Reading mutations in a minibinder against a DUF2190 family protein

The surface this binder covers on its target, a DUF2190 family protein, is made of strands and loops that mix hydrophobic side chains, charged groups and exposed backbone. The binder has 63 residues in three helices.

Target sequence: MSDGVYIRQGKSSALNIAAAAVVATVPKDFALAQCRLVRVQVLVAGTAGGAAYDSASVTGNTVANQVGAWPNAVGSYLIDMPCLAGICIIPGAGQTVAVSYD

Starting binder: SEAEEAELLNELKRSGLTKEEWREYLERVIEYWLSKSEEHKQLQRPFMENFRKRAEEAIEALQ

Folding the sequences together gives this model.
């Protein structure tokens, strides 16, 4: 039944992300298999907002592979975006975030 | 839903899908995005447009 599960908390989570990190990767053998970034929670505010990228690398990311953005403020931000390569989280300067993903 | 995504992932785990089968998968992903509220779609529009481009490029690379 799909009407009660429109947006889900992801099955996996990563806590206390205070620096760029790849939290999930998609195997090359499944080129269009995907993972999904569900939600980002800012736990500690810093001085700037953060971004998330469809990538298996913390370097080389641009707006072309960006899947999410969130402000500096403490809060919970729904992203719910598919990723083809992986999920790279880049907290804003000074931010600590947690993410849920599939 | 997670069940719907899991079913799609199971279908995609088979190696050797044709370009057409991958295009069908992409269309289903876009249809899921289109089912979101208008506010959510407006916030994510540039990210989804760029996702489509990345997916189409990957499909074209398959031959």
């Amino acid at each position: 039944m799909s009407d009660g599960v429109y947006i889900r908390q992801g099955k996996s989570s990563a806590l206390n992300i205070a620096a760029a990190a790849v939290v999930a990767t998609v195997p090359k053998d499944f080129a269009l298999a995907q993972c999904r970034l569900v939600r980002v929670q800012v736990l500690v505010a810093g001085t700037a907002g953060g971004a998330a990228y469809d990538s298996a690398s913390v370097t080389g990311n641009t707006v072309a592979n960006q899947v999410g953005a969130w402000p500096n403020a403490v809060g919970s931000y729904l992203i719910d975006m598919p990723c083809l390569a992986g999920i790279c989280i880049i907290p804003g300067a000074g931010q600590t975030v947690a993410v849920s993903y599939d | 839903s997670e069940a719907e995504e899991a079913e799609l992932l199971n279908e995609l785990k088979r190696s050797g899908l044709t370009k057409e089968e991958w295009r069908e998968y992409l269309e289903r992903v876009i249809e899921y995005w289109l089912s979101k509220s208008e506010e959510h779609k407006q916030l994510q529009r540039p990210f989804m447009e760029n996702f489509r481009k990345r997916a189409e490029e990957a499909i074209e690379a398959l031959q």

All structures and outcomes here are computed predictions, plausible but untested by experiment. Each variant is built on and compared with the template, the best design so far.

Y25H and F47T replace two aromatics. Binder Y25, on helix 2, hydrogen-bonds to target Q34 and the L32 backbone, while F47, on helix 3, lies against target Q66, V67, G68 and M81. Would you call the result stronger or weaker?

Prediction: Much weaker, with no reliable placement on the target. Both replacements probably cover less surface, though their effects cannot be separated.

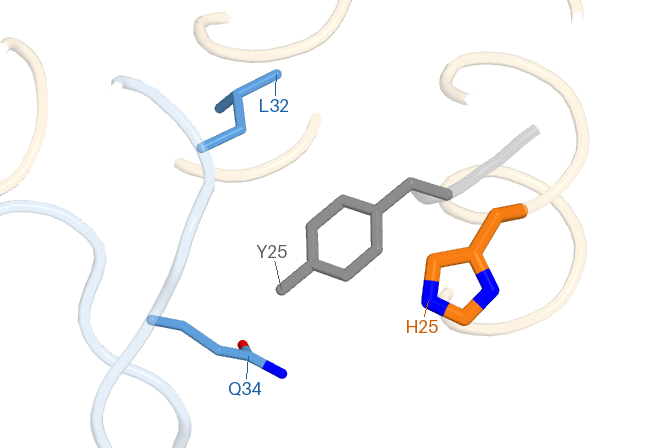
Y25H overlaid on the template's pose near target L32 and Q34, with the old side chain gray, the new one orange and target residues blue. Only one of the repeated predictions is pictured each time, with dashes for its possible hydrogen bonds; the discussion ignores those that don't recur across predictions.

E2S changes a helix 1 residue that grazes target R8. N50Y, made with it, changes a helix 3 residue that hydrogen-bonds to the target's V63 backbone and touches A64. Does this variant bind better or worse?

Prediction: Far worse, and its position is uncertain. N50 has more contact to lose, making its mutation the likelier cause.

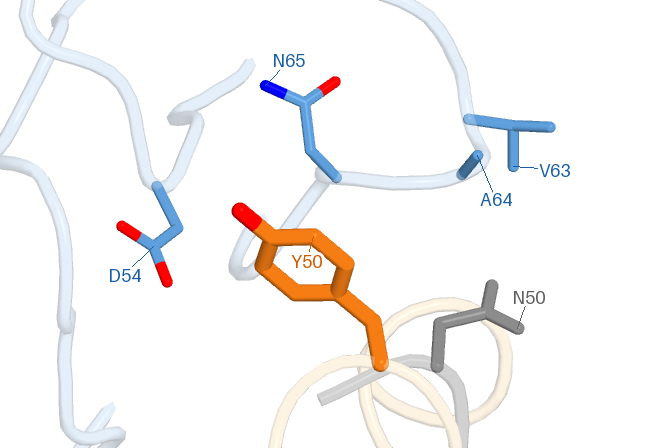
N50Y beside target D54, V63, A64 and N65.

Binder H40, on helix 3, rests against target L78. Is binding preserved with H40Q?

Prediction: No, it is reduced, and no clear binding arrangement emerges. A flexible amide may cover the leucine less well than a flat ring.

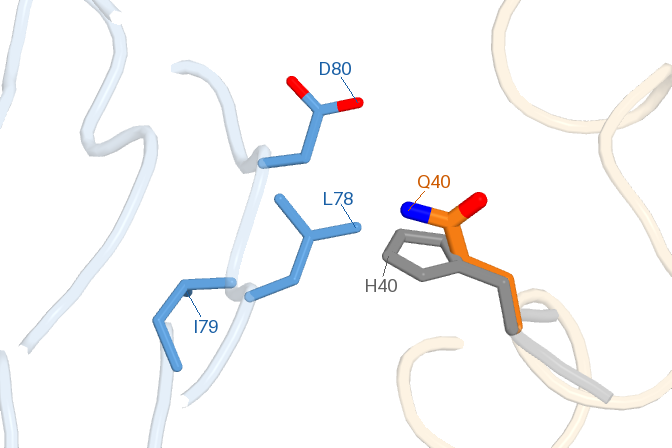
H40Q beside target L78, I79 and D80.

N50I puts a branched hydrocarbon where the binder's asparagine meets target V63 and A64. What does that do to the complex?

Prediction: It weakens it greatly, leaving the docking unresolved. Isoleucine's side chain cannot hydrogen-bond to the target backbone, which probably matters here.

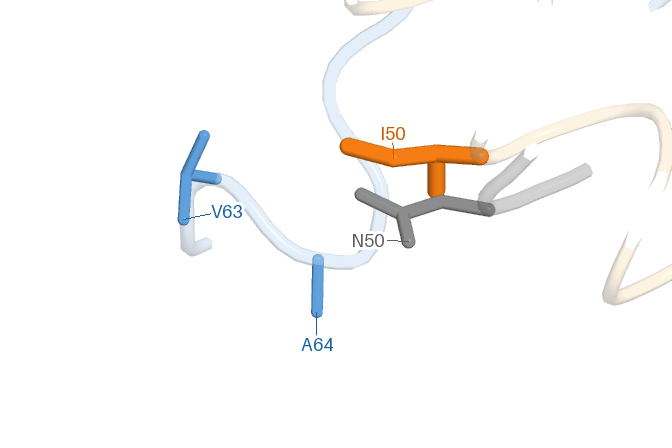
N50I beside target V63 and A64.

N50Y now comes alone, replacing the same amide next to target V63. Is it an upgrade or a downgrade?

Prediction: A large downgrade, with no dependable pose, so N50Y does harm without E2S. Tyrosine's hydroxyl probably reaches too far to replace asparagine's hydrogen bond.

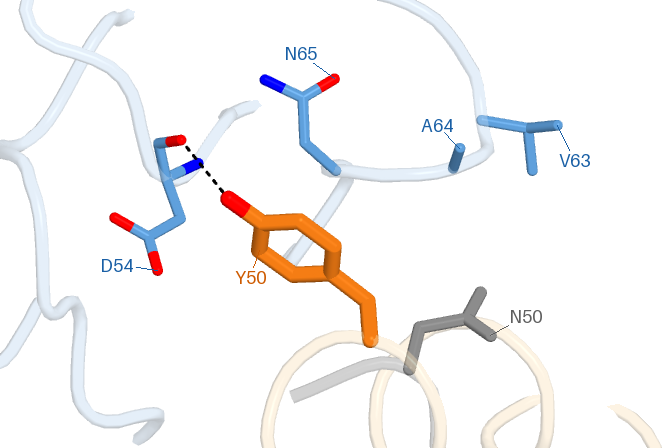
N50Y with target D54, V63, A64 and N65.

E4Q changes a helix 1 residue with no steady contact, and F51V changes a helix 3 ring lying against target P82 and L84. Should you worry about the pair?

Prediction: Yes, binding is expected to worsen sharply, and the binder finds no definite seat. Valine may leave this hydrophobic patch underfilled, although E4Q could contribute.

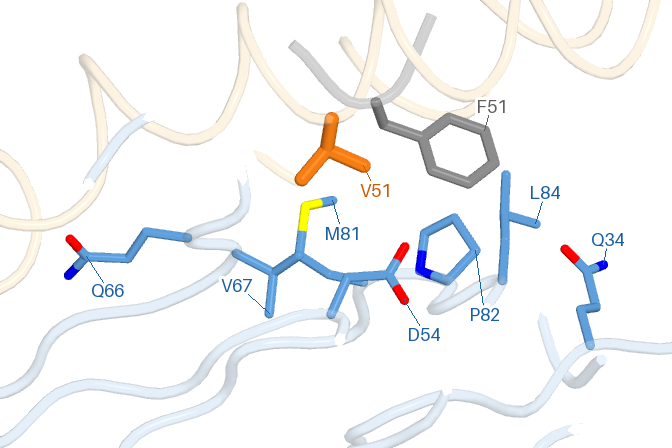
F51V amid target residues including M81, P82 and L84.

M48L and R54N both alter helix 3. Binder M48 touches target M81 and P82, while binder R54 forms a salt bridge with target D54 and hydrogen-bonds to the A64 backbone. Would the result be stronger or weaker?

Prediction: Much weaker, without a trustworthy pose. Losing the charge pair is a plausible cause, but leucine's different shape may also count.

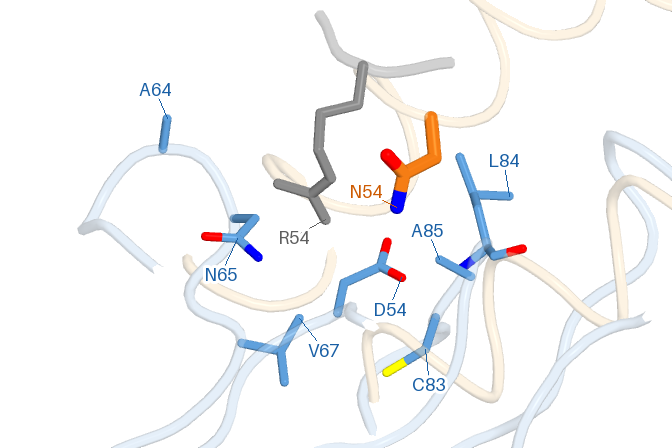
R54N overlaid on the template's pose near target D54, A64 and N65.

F47V replaces the binder ring that spans target Q66, V67, G68 and M81. If you ordered this variant, would you expect better or worse binding?

Prediction: Far worse, with the placement in doubt. Valine, like threonine earlier, is probably too short to cover this stretch.

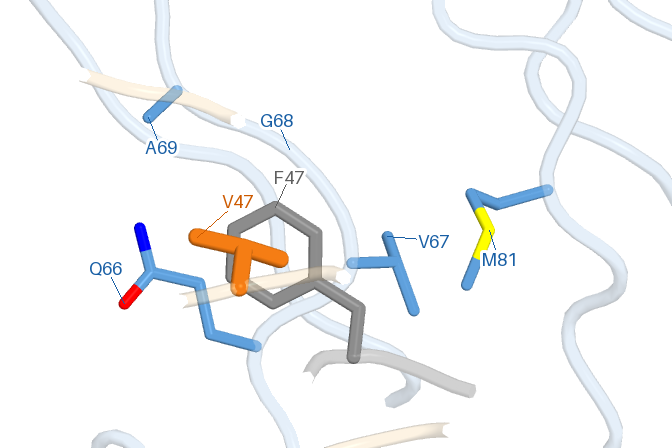
F47V beside target Q66 through A69 and M81.

H40I comes with Q44Y. Binder H40 touches target L78, and Q44, a helical turn away, touches target M81 and hydrogen-bonds to the I79 backbone. Is binding preserved?

Prediction: No, it falls steeply, and no convincing complex forms. Tyrosine may crowd the backbone contact, or isoleucine may fit poorly in the ring's place.

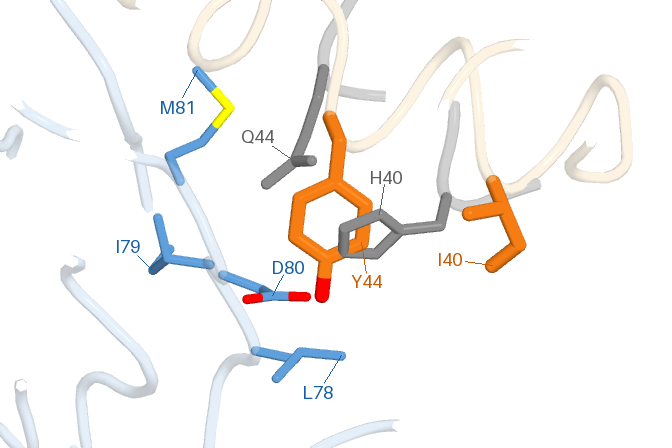
Q44Y and H40I overlaid on the template's pose near target L78 through M81.

Binder E11, on helix 1, has no steady target partner. What does E11V do to the strength of the complex?

Prediction: It strengthens it greatly, and this variant becomes the template. V11 nestles against target V26 and A85, and binder W22 gains contact with target L84. A small hydrophobic group likely suits this nonpolar patch better than a charge that is costly to bury.

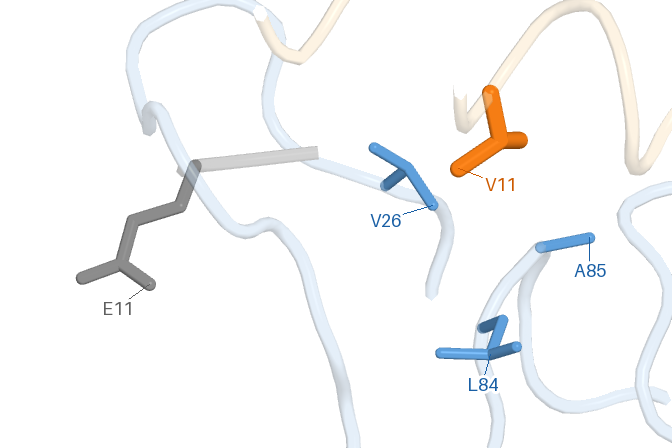
E11V near target V26, L84 and A85, with the old binder overlaid on the new pose.

Binder E7, on helix 1, hydrogen-bonds to target S55 and the A56 backbone, and touches A85. Is E7R an upgrade or a downgrade?

Prediction: Neither, so the template keeps E7. Arginine only brushes target S55, S57 and T59. The contacts do not explain why losing those hydrogen bonds costs so little.

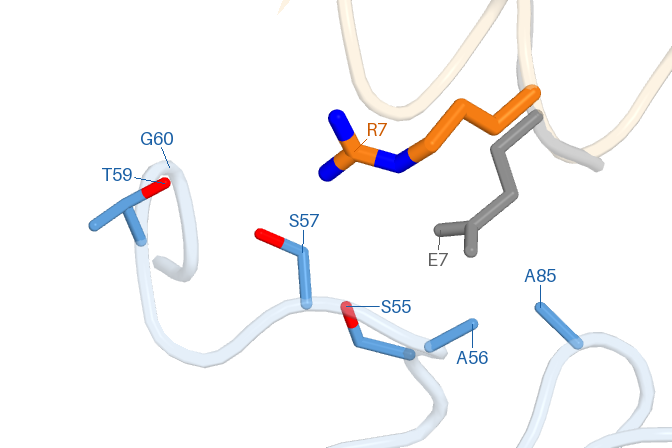
E7R near target S55, A56, S57 and T59.

In this template, binder Q44 hydrogen-bonds to the backbone of target I79 and D80 and touches M81. Should you worry that Q44V might wreck binding?

Prediction: Yes, modelled binding drops sharply and the pose becomes unreliable. Valine has neither glutamine's reach nor its amide, which the target backbone seems to need.

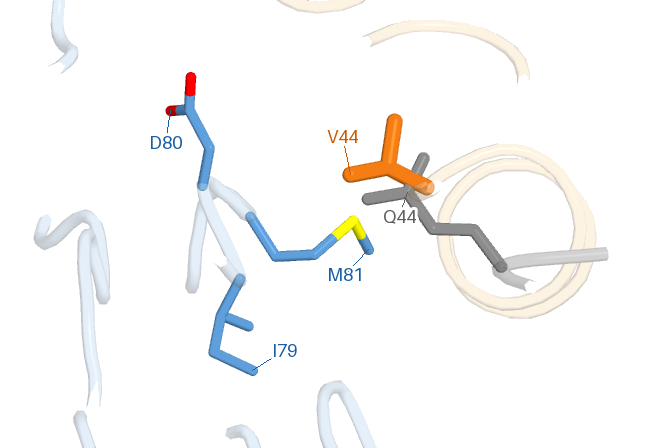
Q44V beside target I79, D80 and M81.

R54V replaces the binder arginine that pairs with target D54 and contacts A64 and N65. Would you call this binder stronger or weaker?

Prediction: Much weaker, with no settled position. This single mutation shows that the arginine matters, probably for both its charge and its length.

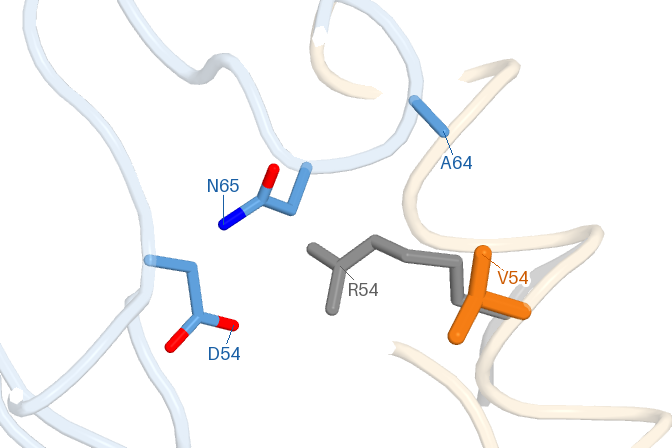
R54V overlaid on the template's pose near target D54, A64 and N65.

Binder E4 leans on target N65 in the current template. Does the E4R variant bind better or worse?

Prediction: Far better, and it becomes the template. R4 hydrogen-bonds to the target's T59 backbone and lies along G60, N61 and N65. Elsewhere, binder E7 settles against target S55, and binder Y32 against target R36, although binder K36 also nears that like charge. Arginine likely helps by donating a hydrogen bond to the loop backbone, which glutamate's side chain cannot do.

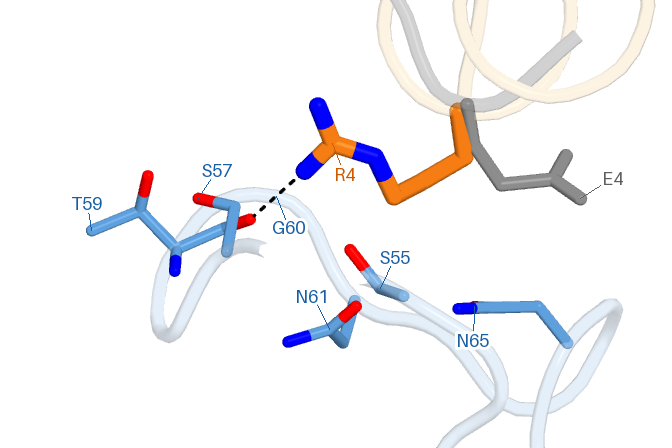
E4R near target T59, G60, N61 and N65.

N50F and R54L put hydrophobic groups where the binder bonds to the target's V63 and A64 backbone and pairs with target D54. Is binding preserved?

Prediction: No, it is greatly reduced, and the docking is unclear. Neither replacement can make those polar bonds, a likely reason that fits the earlier losses at both positions.

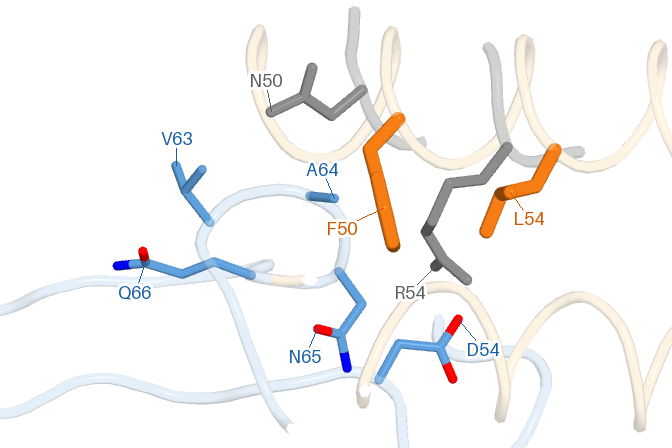
R54L and N50F overlaid on the template's pose near target D54 and V63 through Q66.

Binder R14, on helix 1, only skims target V26 and K28. What does R14A do to the complex?

Prediction: Nothing notable, and the template stays. Alanine makes no lasting contact, and the arginine apparently contributes little.

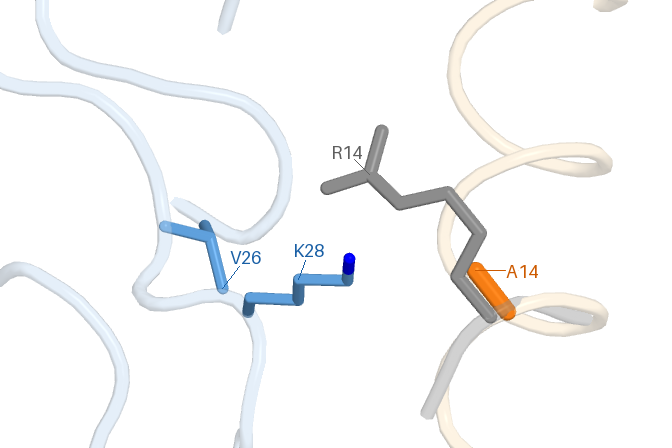
R14A beside target V26 and K28.

V29E and L43Q come together. Binder V29, on helix 2, grazes target P82, while L43, on helix 3, has no steady partner. Is this an upgrade or a downgrade?

Prediction: An upgrade, and both mutations join the template. E29 forms a salt bridge with target R36 and rests on P82, while Q43 hydrogen-bonds to the target's L78 backbone. Among other shifts, binder H40 gains a bond to the target's I79 backbone, and binder K36 loses both its closeness to target R36 and its bond to the D80 backbone. Either new polar residue could explain the gain.

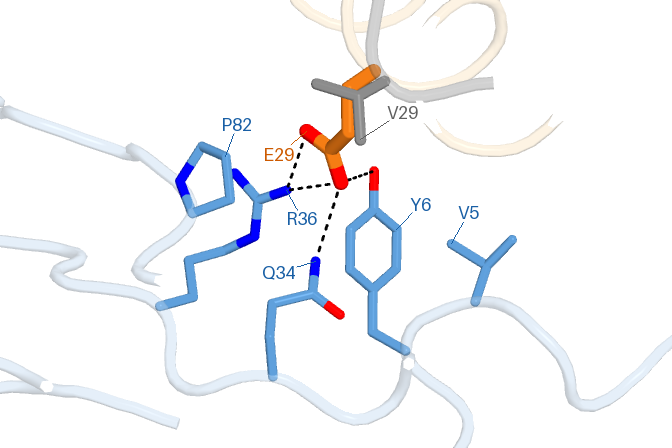
V29E near target Q34, R36 and P82.

R54S shortens the binder side chain that still pairs with target D54 and touches A64 and N65. Should you worry?

Prediction: Yes, binding is expected to worsen, so the template keeps R54. Serine makes no steady contact. Binder R4 shifts to pair with target D54, giving up its hydrogen bonds to target S55 and T59, which may compensate only in part.

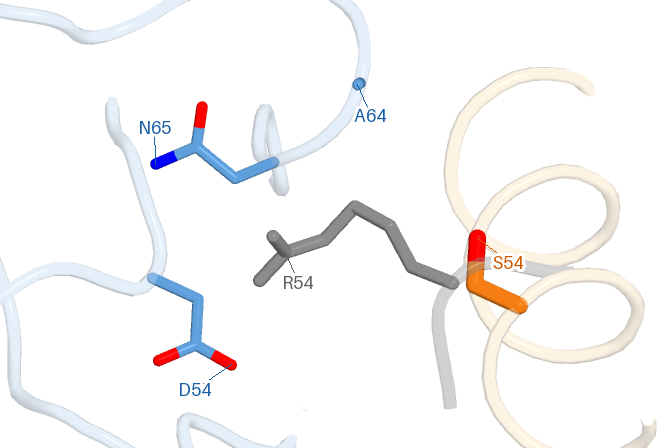
R54S beside target D54, A64 and N65.

The best design carries E4R, E11V, V29E and L43Q, and is predicted to bind far better than the start, with a confidently modelled interface.

Final binder: SEAREAELLNVLKRSGLTKEEWREYLEREIEYWLSKSEEHKQQQRPFMENFRKRAEEAIEALQ

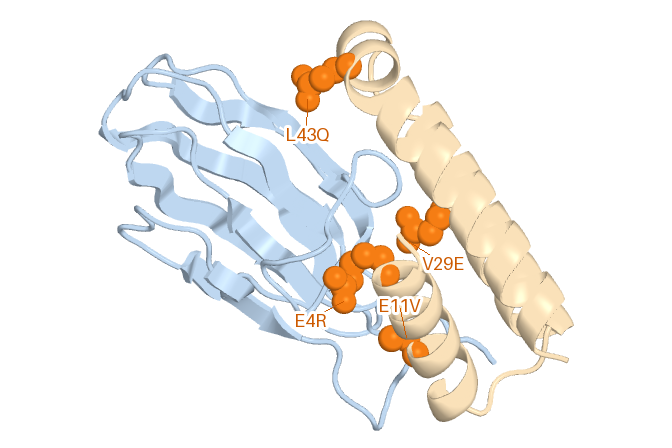
The final complex, with the target pale blue, the binder pale orange and side chains that differ from the start as orange spheres.

The predictions favor a binder anchored by helix 3. They want an aromatic at binder position 47 over target Q66 through G68, and probably another at 51 against target P82 and L84. Around these, they prefer the binder amides Q44 and N50 for bonding to target backbone, H40 beside target L78, and R54 opposite target D54.

On helix 1, they favor a small hydrophobic residue at 11 near target L84 and A85, and arginine at 4 along the target's T59 to N65 loop. Binder E29 and Q43 are favored as a pair, reaching target R36 and the L78 backbone. Binder positions 7 and 14 tolerate the mutations tried. The predictions argue against shrinking the interface aromatics, putting hydrophobic or bulky groups at binder positions 44 and 50, or removing the arginine at 54.